# Designing an antibody Fv against a thioredoxin-like protein

The target is a thioredoxin-like fold domain-containing protein from Candidatus Pelagibacteraceae.

Target sequence: MKTILLLFLLNNKTIAIELNSHTIGRENSAISIEIFSSFTCPYCAKLHLNILPDLIKKYTDTGRAKITLKDFPLDLAALNASKIEKCIPVKNKLKFHDTIYLQQSEWASGSSIEEINQKLKKISSDLGISNEIFNSCLNDPKNEEFVLQTRIEAQKKFNINATPTIVINNKNITEIIQSLLFLNI

Starting Fv, numbered sequentially along each chain: VH: EVQLVQSGAEVKEPGSSVKVSCKASGGTLDEYYNSWVRQAPGQGLEWMGVIIPFFGDENYAQKFQGRVTITADESTTTVYMELSSLRSDDTALYYCARRSMAGTYGGPRGGAFIPWGQGTLVTVSS VL: AIRMTQSPSSLSASVGDRVTITCRASQSIFLFLNWYQQKPGKAPKVLIYGASNLASGVPSRFSGSGSGTDFTLTISRLQPEDFATYYCQQIFYTDGSFGGGTKVEIK

Structure prediction before any mutation:
């Protein structure tokens, strides 16, 4: 009893410490699910909005698995959204993901990167990020380096060439899971 | 605005290699998907591969995997396509073309191949 | 890789005709489809991007429709300069694959 409660508390603290990744569920879960996504990818929006809530309820709330949301930007618009996400307070990161995917067709449809950045700035402002913090976050070379390094490592390790990509316990299972998950959409 | 200028026509022996260049008149290569497309006489457009310098990625059509190499030189704003083990059915007009990485989802300019190079005729003698 | 099936491979039409060309993707590509016109000796020219958006300088007699797997290019009143070959292209992935083309010939 005491040991189980301690592990649960440590798992929650681990979530709060991971500033550059979003992990849902207990850190010591036996099953690790990694979802590599691009904020401009329509299938990533469907996965996040229509499927992820059920995965959380069925597998993470029950302690069976943890889910980590990983960046794999496919274009400059998605790269910039991922960079901004790094400056979102941890408690608001899931809300940022929800908003970005819910409004994907609106903000990602701009004719230039400048137009898209203005739309991202508005979304960020509505989530309490000042224009000054937005501009410094977007221009911070450490955020860009981190997102690109995450992408490079994922491609090398898991041979990722499309999004979303789902990795369970270090095995890329996307082809199997896409058929099962997207049949219910 | 920006033009893509390709190297001149080539006549090659079977089994040899060809390297075609594509120079951009300005800007950088790393804001674009830099693609190669070929067209055999009387045939359709065939996508060969892409280099994405900003992400450090390349991708090749399965048909050409192992025979095609696409490289980029940012200092000269030039993209190269090398095709090895040439055979007579590689006789084609080879185009370079680019697609913007900015504003590409649903946007007016981001999704299309603009501009195209003038094409380079490669003839493989039979 | 996404296979693009374009039909018909050729058609004969007269000036003033309504022409319809179809393109089918082997899996959903949402709206990530372009249409190109190519005349002999020239590089392809974009007509439609994102399934239905008319490119700058393209006459309004050209239109695109569809989403998912099934797409259509329509020329409402064929003009002499429209006798050309037309290609669809998916841009959902980085591979940019093309349909087989449709040659529009004068009747």
């Amino acid at each position: 009893m005491k040991t189980i409660l301690l592990l649960f508390l440590l798992n929650n603290k681990t979530i709060a410490i991971e500033l550059n990744s979003h992990t849902i569920g207990r850190e010591n879960s036996a099953i690790s699910i990694e979802i590599f996504s691009s904020f401009t990818c329509p299938y990533c929006a469907k996965l996040h909005l229509n499927i992820l809530p059920d995965l959380i309820k069925k597998y993470t709330d029950t302690g069976r698995a943890k889910i980590t949301l990983k960046d794999f930007p496919l274009d400059l618009a998605a790269l910039n959204a991922s960079k901004i996400e790094k400056c979102i307070p941890v408690k608001n990161k899931l809300k940022f993901h929800d908003t970005i995917y819910l409004q994907q067709s609106e903000w990602a449809s701009g004719s230039s990167i400048e137009e898209i950045n203005q739309k991202l700035k508005k979304i960020s402002s509505d989530l309490g990020i000042s224009n000054e913090i937005f501009n410094s976050c977007l221009n911070d070379p450490k955020n860009e380096e981190f997102v690109l390094q995450t992408r490079i490592e994922a491609q090398k390790k898991f041979n990722i060439n499309a999004t979303p990509t789902i990795v369970i316990n270090n095995k890329n299972i996307t082809e199997i899971i896409q058929s099962l998950l997207f049949l219910n959409i | 605005e920006v033009q893509l200028v390709q190297s001149g026509a080539e006549v090659k022996e079977p089994g040899s290699s060809v390297k075609v260049s594509c120079k951009a008149s300005g800007g950088t290569l790393d804001e674009y998907y830099n693609s190669w497309v070929r067209q055999a006489p009387g045939q359709g457009l065939e996508w060969m591969g892409v280099i994405i310098p900003f992400f450090g990625d390349e991708n090749y059509a399965q048909k050409f995997q192992g025979r095609v190499t696409i490289t980029a030189d940012e200092s000269t704003t030039t993209v190269y396509m090398e095709l090895s083990s040439l055979r007579s059915d590689d006789t084609a007009l080879y185009y370079c073309a680019r697609r913007s990485m900015a504003g590409t989802y649903g946007g007016p300019r981001g999704g299309a191949f603009i501009p195209w190079g003038q094409g380079t005729l490669v003839t493989v003698s039979s | 890789a996404i296979r693009m099936t374009q039909s018909p491979s050729s058609l004969s039409a007269s000036v003033g005709d309504r022409v319809t060309i179809t393109c089918r993707a082997s899996q959903s590509i949402f709206l990530f489809l372009n249409w190109y016109q190519q005349k002999p000796g020239k590089a392809p020219k974009v007509l439609i991007y994102g399934a239905s958006n008319l490119a700058s300088g393209v006459p309004s007699r050209f239109s695109g429709s569809g989403s998912g797997t099934d797409f259509t290019l329509t020329i409402s009143r064929l003009q002499p300069e429209d006798f050309a070959t037309y290609y669809c292209q998916q841009i959902f992935y980085t591979d940019g694959s093309f349909g087989g083309g449709t040659k529009v010939e004068i009747k």

All structures and binding effects described here are computed predictions, not laboratory measurements.

## The heavy-chain loops around target L76, S111 and I152

Trial 1. Carrying heavy-chain F54L + M101L, the Fv is predicted to bind more strongly than the starting design. In CDR-H2, F54 rests against target L76, L79 and L148, which the smaller L54 only grazes. In CDR-H3, L101 does what methionine did, lying against target L76 and sharing a backbone hydrogen bond with it. These contacts do not explain the gain, and neither mutation can be credited alone. Both are carried forward.

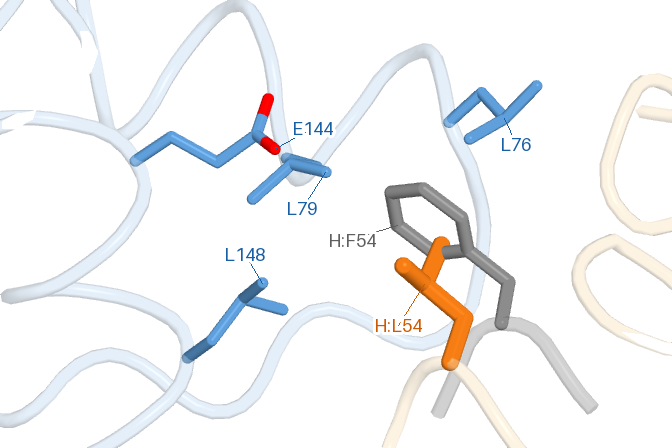
Heavy-chain F54L, with the old side chain in gray, the new one in orange, and target L76, L79, E144 and L148 in blue. Here and below, any dashes link polar atoms that lie close in one sampled model; the description keeps to bonds found in a majority of the models.

Trial 2. The heavy-chain G56F + P108T form is modelled to grip the target about as tightly as the best design so far. F56 reaches target I152, where glycine made no lasting contact, while T108 gives up the proline's contact with target S111. The gain and loss may cancel, or both may matter little. Neither mutation is kept.

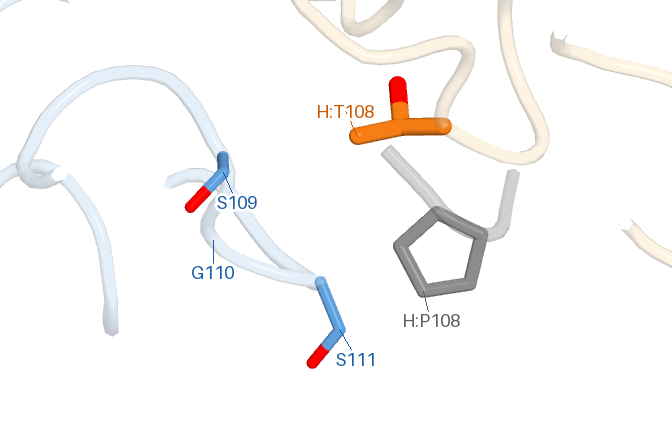
Heavy-chain P108T beside target S109, G110 and S111.

## The surface around target L74, D75 and R151

Trial 3. With heavy-chain Y33H + D57S present, the Fv's hold is expected to loosen sharply. Y33 in CDR-H1 had hydrogen-bonded to the backbone of target L74, while D57 formed a salt bridge with target R151 and lay against target Q155. The variant cannot be placed reliably on the target, so its contacts are unknown. Histidine may be too short for the hydrogen bond, and serine has no charge to offer arginine. The pair is dropped.

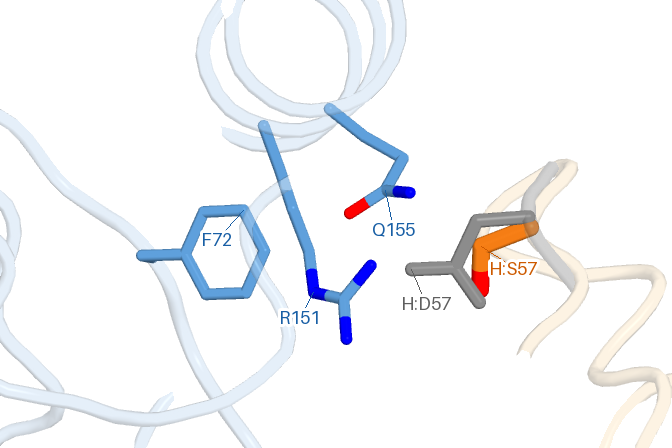
Heavy-chain D57S, overlaid on the earlier design's pose, with target F72, R151 and Q155.

Trial 4. Introduce heavy-chain F55A + light-chain F32L and what you get is a steep decline in predicted binding. Heavy-chain F55 had nestled among target P73, L74, D75, L148 and R151, and light-chain F32 against target P42. No dependable arrangement emerges for the variant, which is set aside. Alanine probably leaves a gap where a ring bridged two stretches of the target, though losing the ring against proline could also contribute.

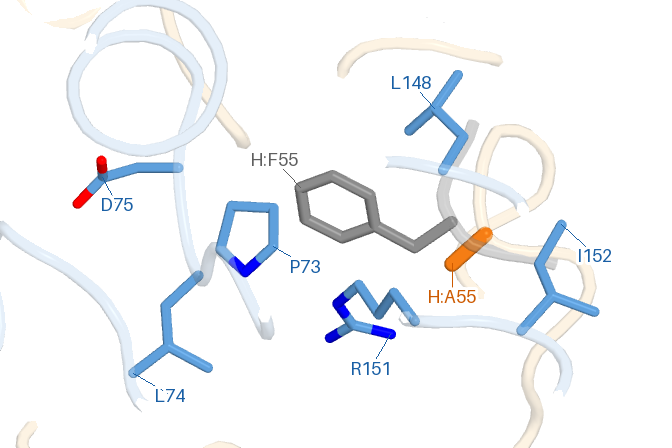
Heavy-chain F55A, overlaid on the earlier pose, among target P73, L74, D75, L148, R151 and I152.

Trial 5. Heavy-chain F55Y + G103S is predicted to strongly disfavor complex formation. G103 had only brushed target D75, whereas the F55 ring was closely surrounded. Tyrosine adds a hydroxyl that needs both room and a hydrogen-bond partner, and this site may offer neither. The variant's placement is too uncertain to check that idea or to exclude an effect of the serine. The pair is not kept.

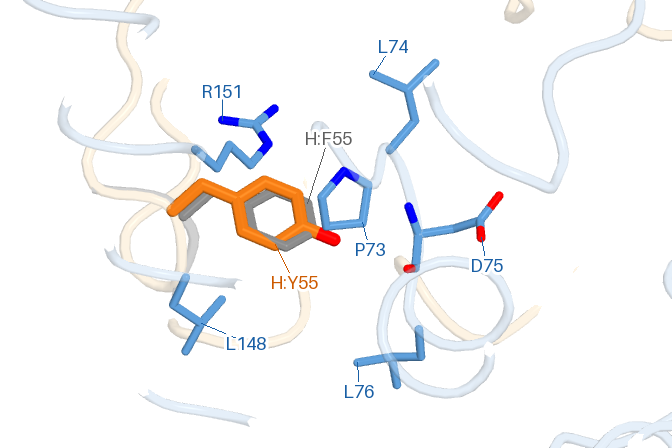
Heavy-chain F55Y, overlaid on the earlier pose, with target P73 through L76, L148 and R151.

Trial 6. Carrying heavy-chain F55G + L101I, the Fv is expected to be a much weaker binder than the best design so far. The model finds no trustworthy complex. Glycine removes the ring and makes the loop more flexible. Isoleucine branches closer to the backbone than leucine and might disturb the hydrogen bond that L101 made with target L76. Either could be responsible, and both are discarded.

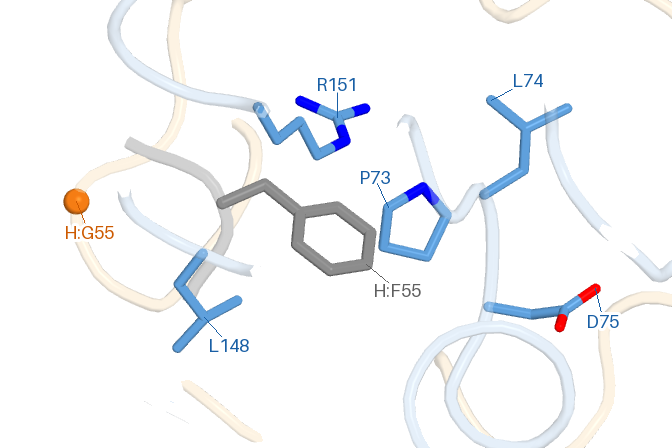
Heavy-chain F55G, overlaid on the earlier pose, with target P73, L74, D75, L148 and R151.

Trial 7. The heavy-chain L101K + T104P form grips the target far less tightly in the prediction. L101 had covered target L76, while T104 touched target D75 and I116 and hydrogen-bonded to the backbone of target A108. The new contacts cannot be read with confidence. Lysine would bring a charge to a greasy contact, and proline removes a hydroxyl and a backbone NH while constraining the loop, so either plausibly unsettles CDR-H3. Neither is retained.

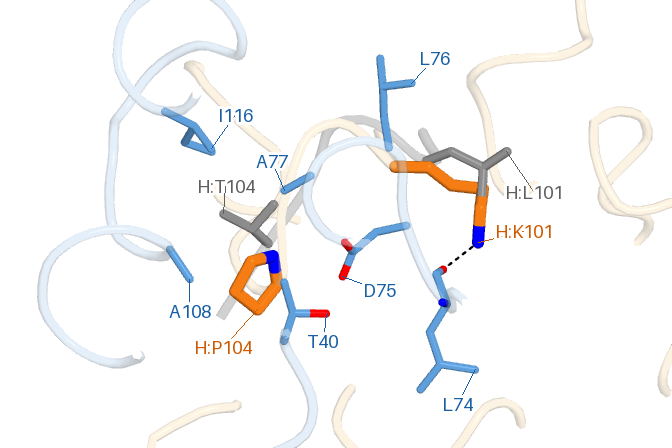
Heavy-chain L101K + T104P with target T40, L74 through A77, A108 and I116.

Trial 8. Provided heavy-chain F55Y + Y105V is present, the predicted hold on the target loosens greatly. Y105 had leaned on target P42 and S105, which a short valine may not reach, although the variant has no well-defined binding position to inspect. F55Y has now fared badly with two different partners, which casts suspicion on its hydroxyl without isolating it. The best design so far is unchanged.

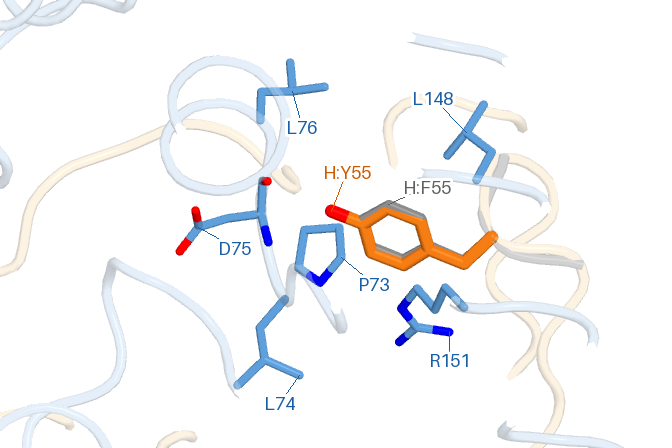
Heavy-chain F55Y, superimposed on the earlier pose, beside target P73 through L76, L148 and R151.

## CDR-L3 and its heavy-chain partners

Trial 9. Introduce heavy-chain D57S + light-chain Y93N and computed binding falls a long way. Serine cannot replace the salt bridge to target R151, and asparagine lacks the ring that light-chain Y93 set against target A162. The modelled complex is again unreliable, and the pair is dropped. Both trials containing D57S show large losses, suggesting that the charge matters, but each also removes a contacting tyrosine.

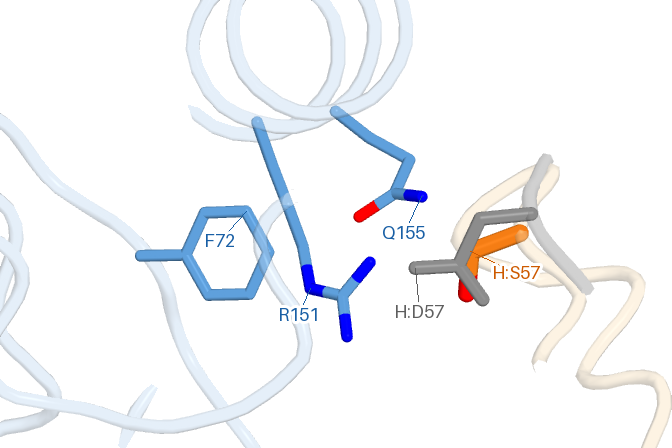
Heavy-chain D57S, superimposed on the earlier pose, near target F72, R151 and Q155.

Trial 10. Heavy-chain Y33W + light-chain F92A likely disfavors complex formation, according to the model. Heavy-chain W33 only skims target L74, lacking the hydroxyl that presumably made tyrosine's hydrogen bond. Light-chain A92 loses the phenylalanine's contact with target Y43, and heavy-chain D57 slips away from target Q155. Any of these losses could account for the decline, and neither mutation is kept.

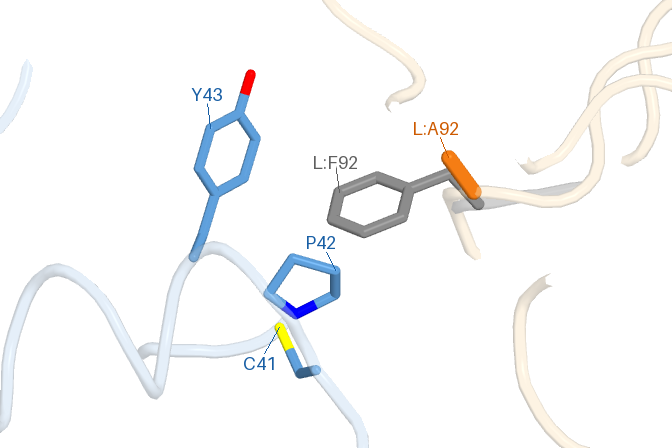
Light-chain F92A beside target C41, P42 and Y43.

Trial 11. Carrying heavy-chain D57E + light-chain T94I, the Fv is predicted to bind more weakly than the best design so far. Heavy-chain E57 preserves the salt bridge with target R151 and the contact with target Q155. Light-chain I94 settles against target N161, which threonine hardly reached, and gains a backbone hydrogen bond to it. However, light-chain F30 loses target K46. The contacts give no clear reason for the decline, though the longer glutamate might shift the fit. The pair is set aside.

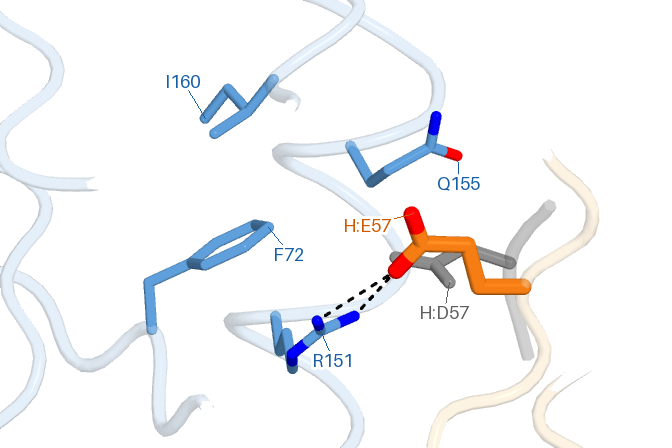
Heavy-chain D57E with target F72, R151, Q155 and I160.

Trial 12. The heavy-chain G103S + light-chain F92L form is modelled to grip the target more tightly. Heavy-chain S103 hydrogen-bonds to the backbone of target A108, replacing glycine's faint touch on target D75. Light-chain L92 keeps target Y43 and also meets target P42. Elsewhere in the heavy chain, the backbones of A102 and T104 gain hydrogen bonds to target A77 and D75 respectively, and D57 fits more closely against target R151.

The serine may anchor CDR-H3 so that its neighbors line up, but the leucine could share the credit. The result also points to F55Y as the likelier problem in trial 5. Both mutations join the best design so far.

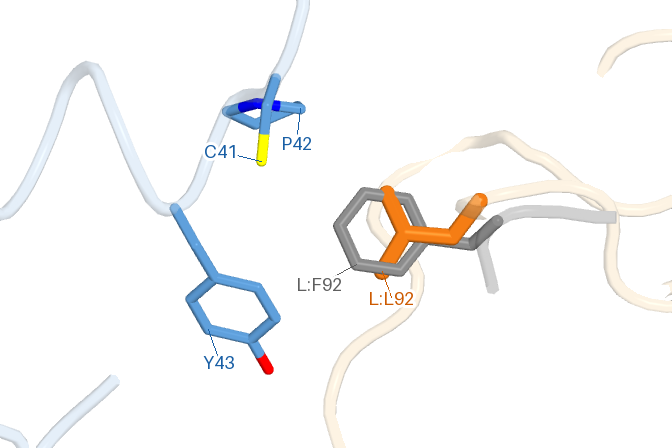
Light-chain F92L beside target C41, P42 and Y43.

## The helices bearing target L79 and I113

Trial 13. With heavy-chain L54Y + S103Y present, the Fv's hold is expected to loosen. Y54 lies against target L76 and L79 and hydrogen-bonds to target E144, a fuller interaction than leucine managed. But Y103 loses the bond to target A108 and merely grazes target D75. Heavy-chain A102 also loses its bond to target A77, and heavy-chain L101 and D57 lose close contact with target D75 and R151 respectively. A bulky residue at 103 may displace CDR-H3, outweighing any benefit at 54. Neither mutation is kept.

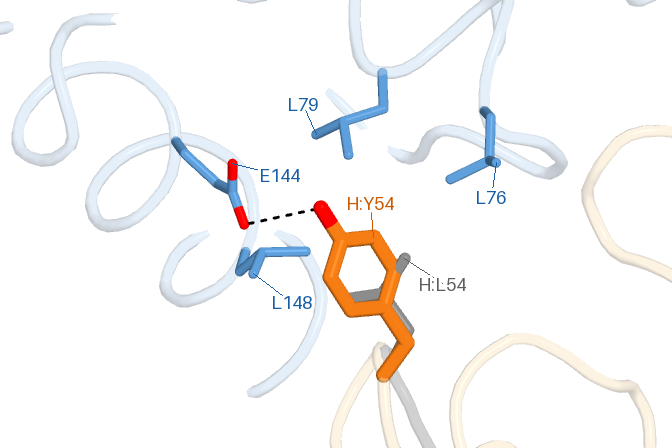
Heavy-chain L54Y with target L76, L79, E144 and L148.

Trial 14. Introduce heavy-chain A102V + light-chain L92F and the result is a decline in predicted binding. Heavy-chain V102 keeps the backbone bond to target A77 and adds contact with target S112 and I113. The restored light-chain F92 touches target P42 and Y43, just as leucine did. Heavy-chain Y105 gains target P42, but heavy-chain D57 sits less snugly against target R151, as does light-chain Y93 against target T163. The larger side chains may nudge the whole interface, though their effects cannot be separated. The pair is dropped.

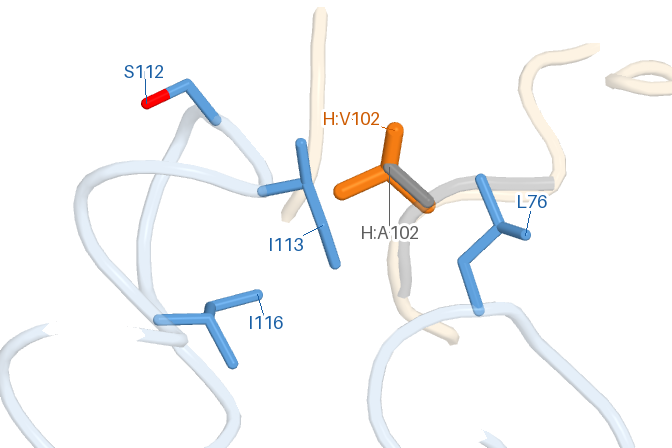
Heavy-chain A102V with target L76, S112, I113 and I116.

## The whole interface

The best design overall comes from trial 12 and carries heavy-chain F54L + M101L + G103S with light-chain F92L. It is predicted to bind far better than the starting design, and its interface is modelled with confidence.

Final sequence: VH: EVQLVQSGAEVKEPGSSVKVSCKASGGTLDEYYNSWVRQAPGQGLEWMGVIIPLFGDENYAQKFQGRVTITADESTTTVYMELSSLRSDDTALYYCARRSLASTYGGPRGGAFIPWGQGTLVTVSS VL: AIRMTQSPSSLSASVGDRVTITCRASQSIFLFLNWYQQKPGKAPKVLIYGASNLASGVPSRFSGSGSGTDFTLTISRLQPEDFATYYCQQILYTDGSFGGGTKVEIK

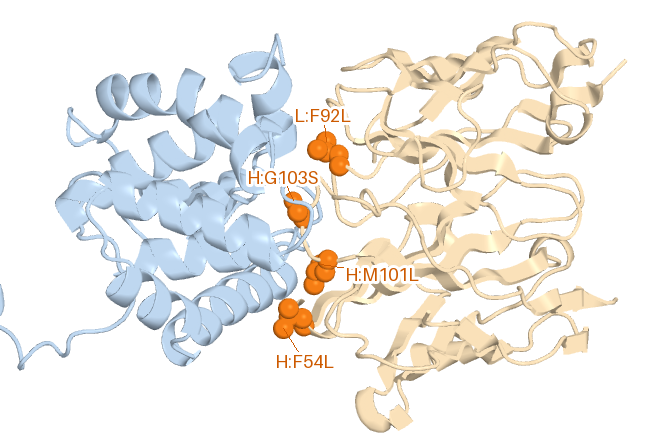
The final complex, with the target in pale blue, the Fv in pale orange and the side chains that differ from the start as orange spheres.

In the heavy chain, the predictions favor keeping Y33 to hydrogen-bond with the backbone of target L74, F55 to fill the space between target P73 through D75, L148 and R151, and a short acidic D57 to pair with that arginine. Leucine is sufficient at 54. In CDR-H3, they favor hydrophobic L101, small A102, and small polar S103 and T104, which hydrogen-bond to target L76, A77, A108 and D75 respectively, largely through backbone atoms. Aromatic heavy-chain Y105 lies along target Q104, S105, A108 and S109.

In the light chain, the favored design covers target P42 and Y43 with hydrophobic F30, F32 and L92, while Y93 meets target L74, A162 and T163.

The predictions argue against shrinking heavy-chain F55 or giving it a hydroxyl, neutralizing or lengthening D57, replacing the contacting tyrosines, putting bulk, charge or proline into heavy-chain 101 through 104, and trimming light-chain 92 to alanine. Each warning is an inference from paired mutations. Across these trials, a new local contact does not improve predicted binding when established contacts are lost with it.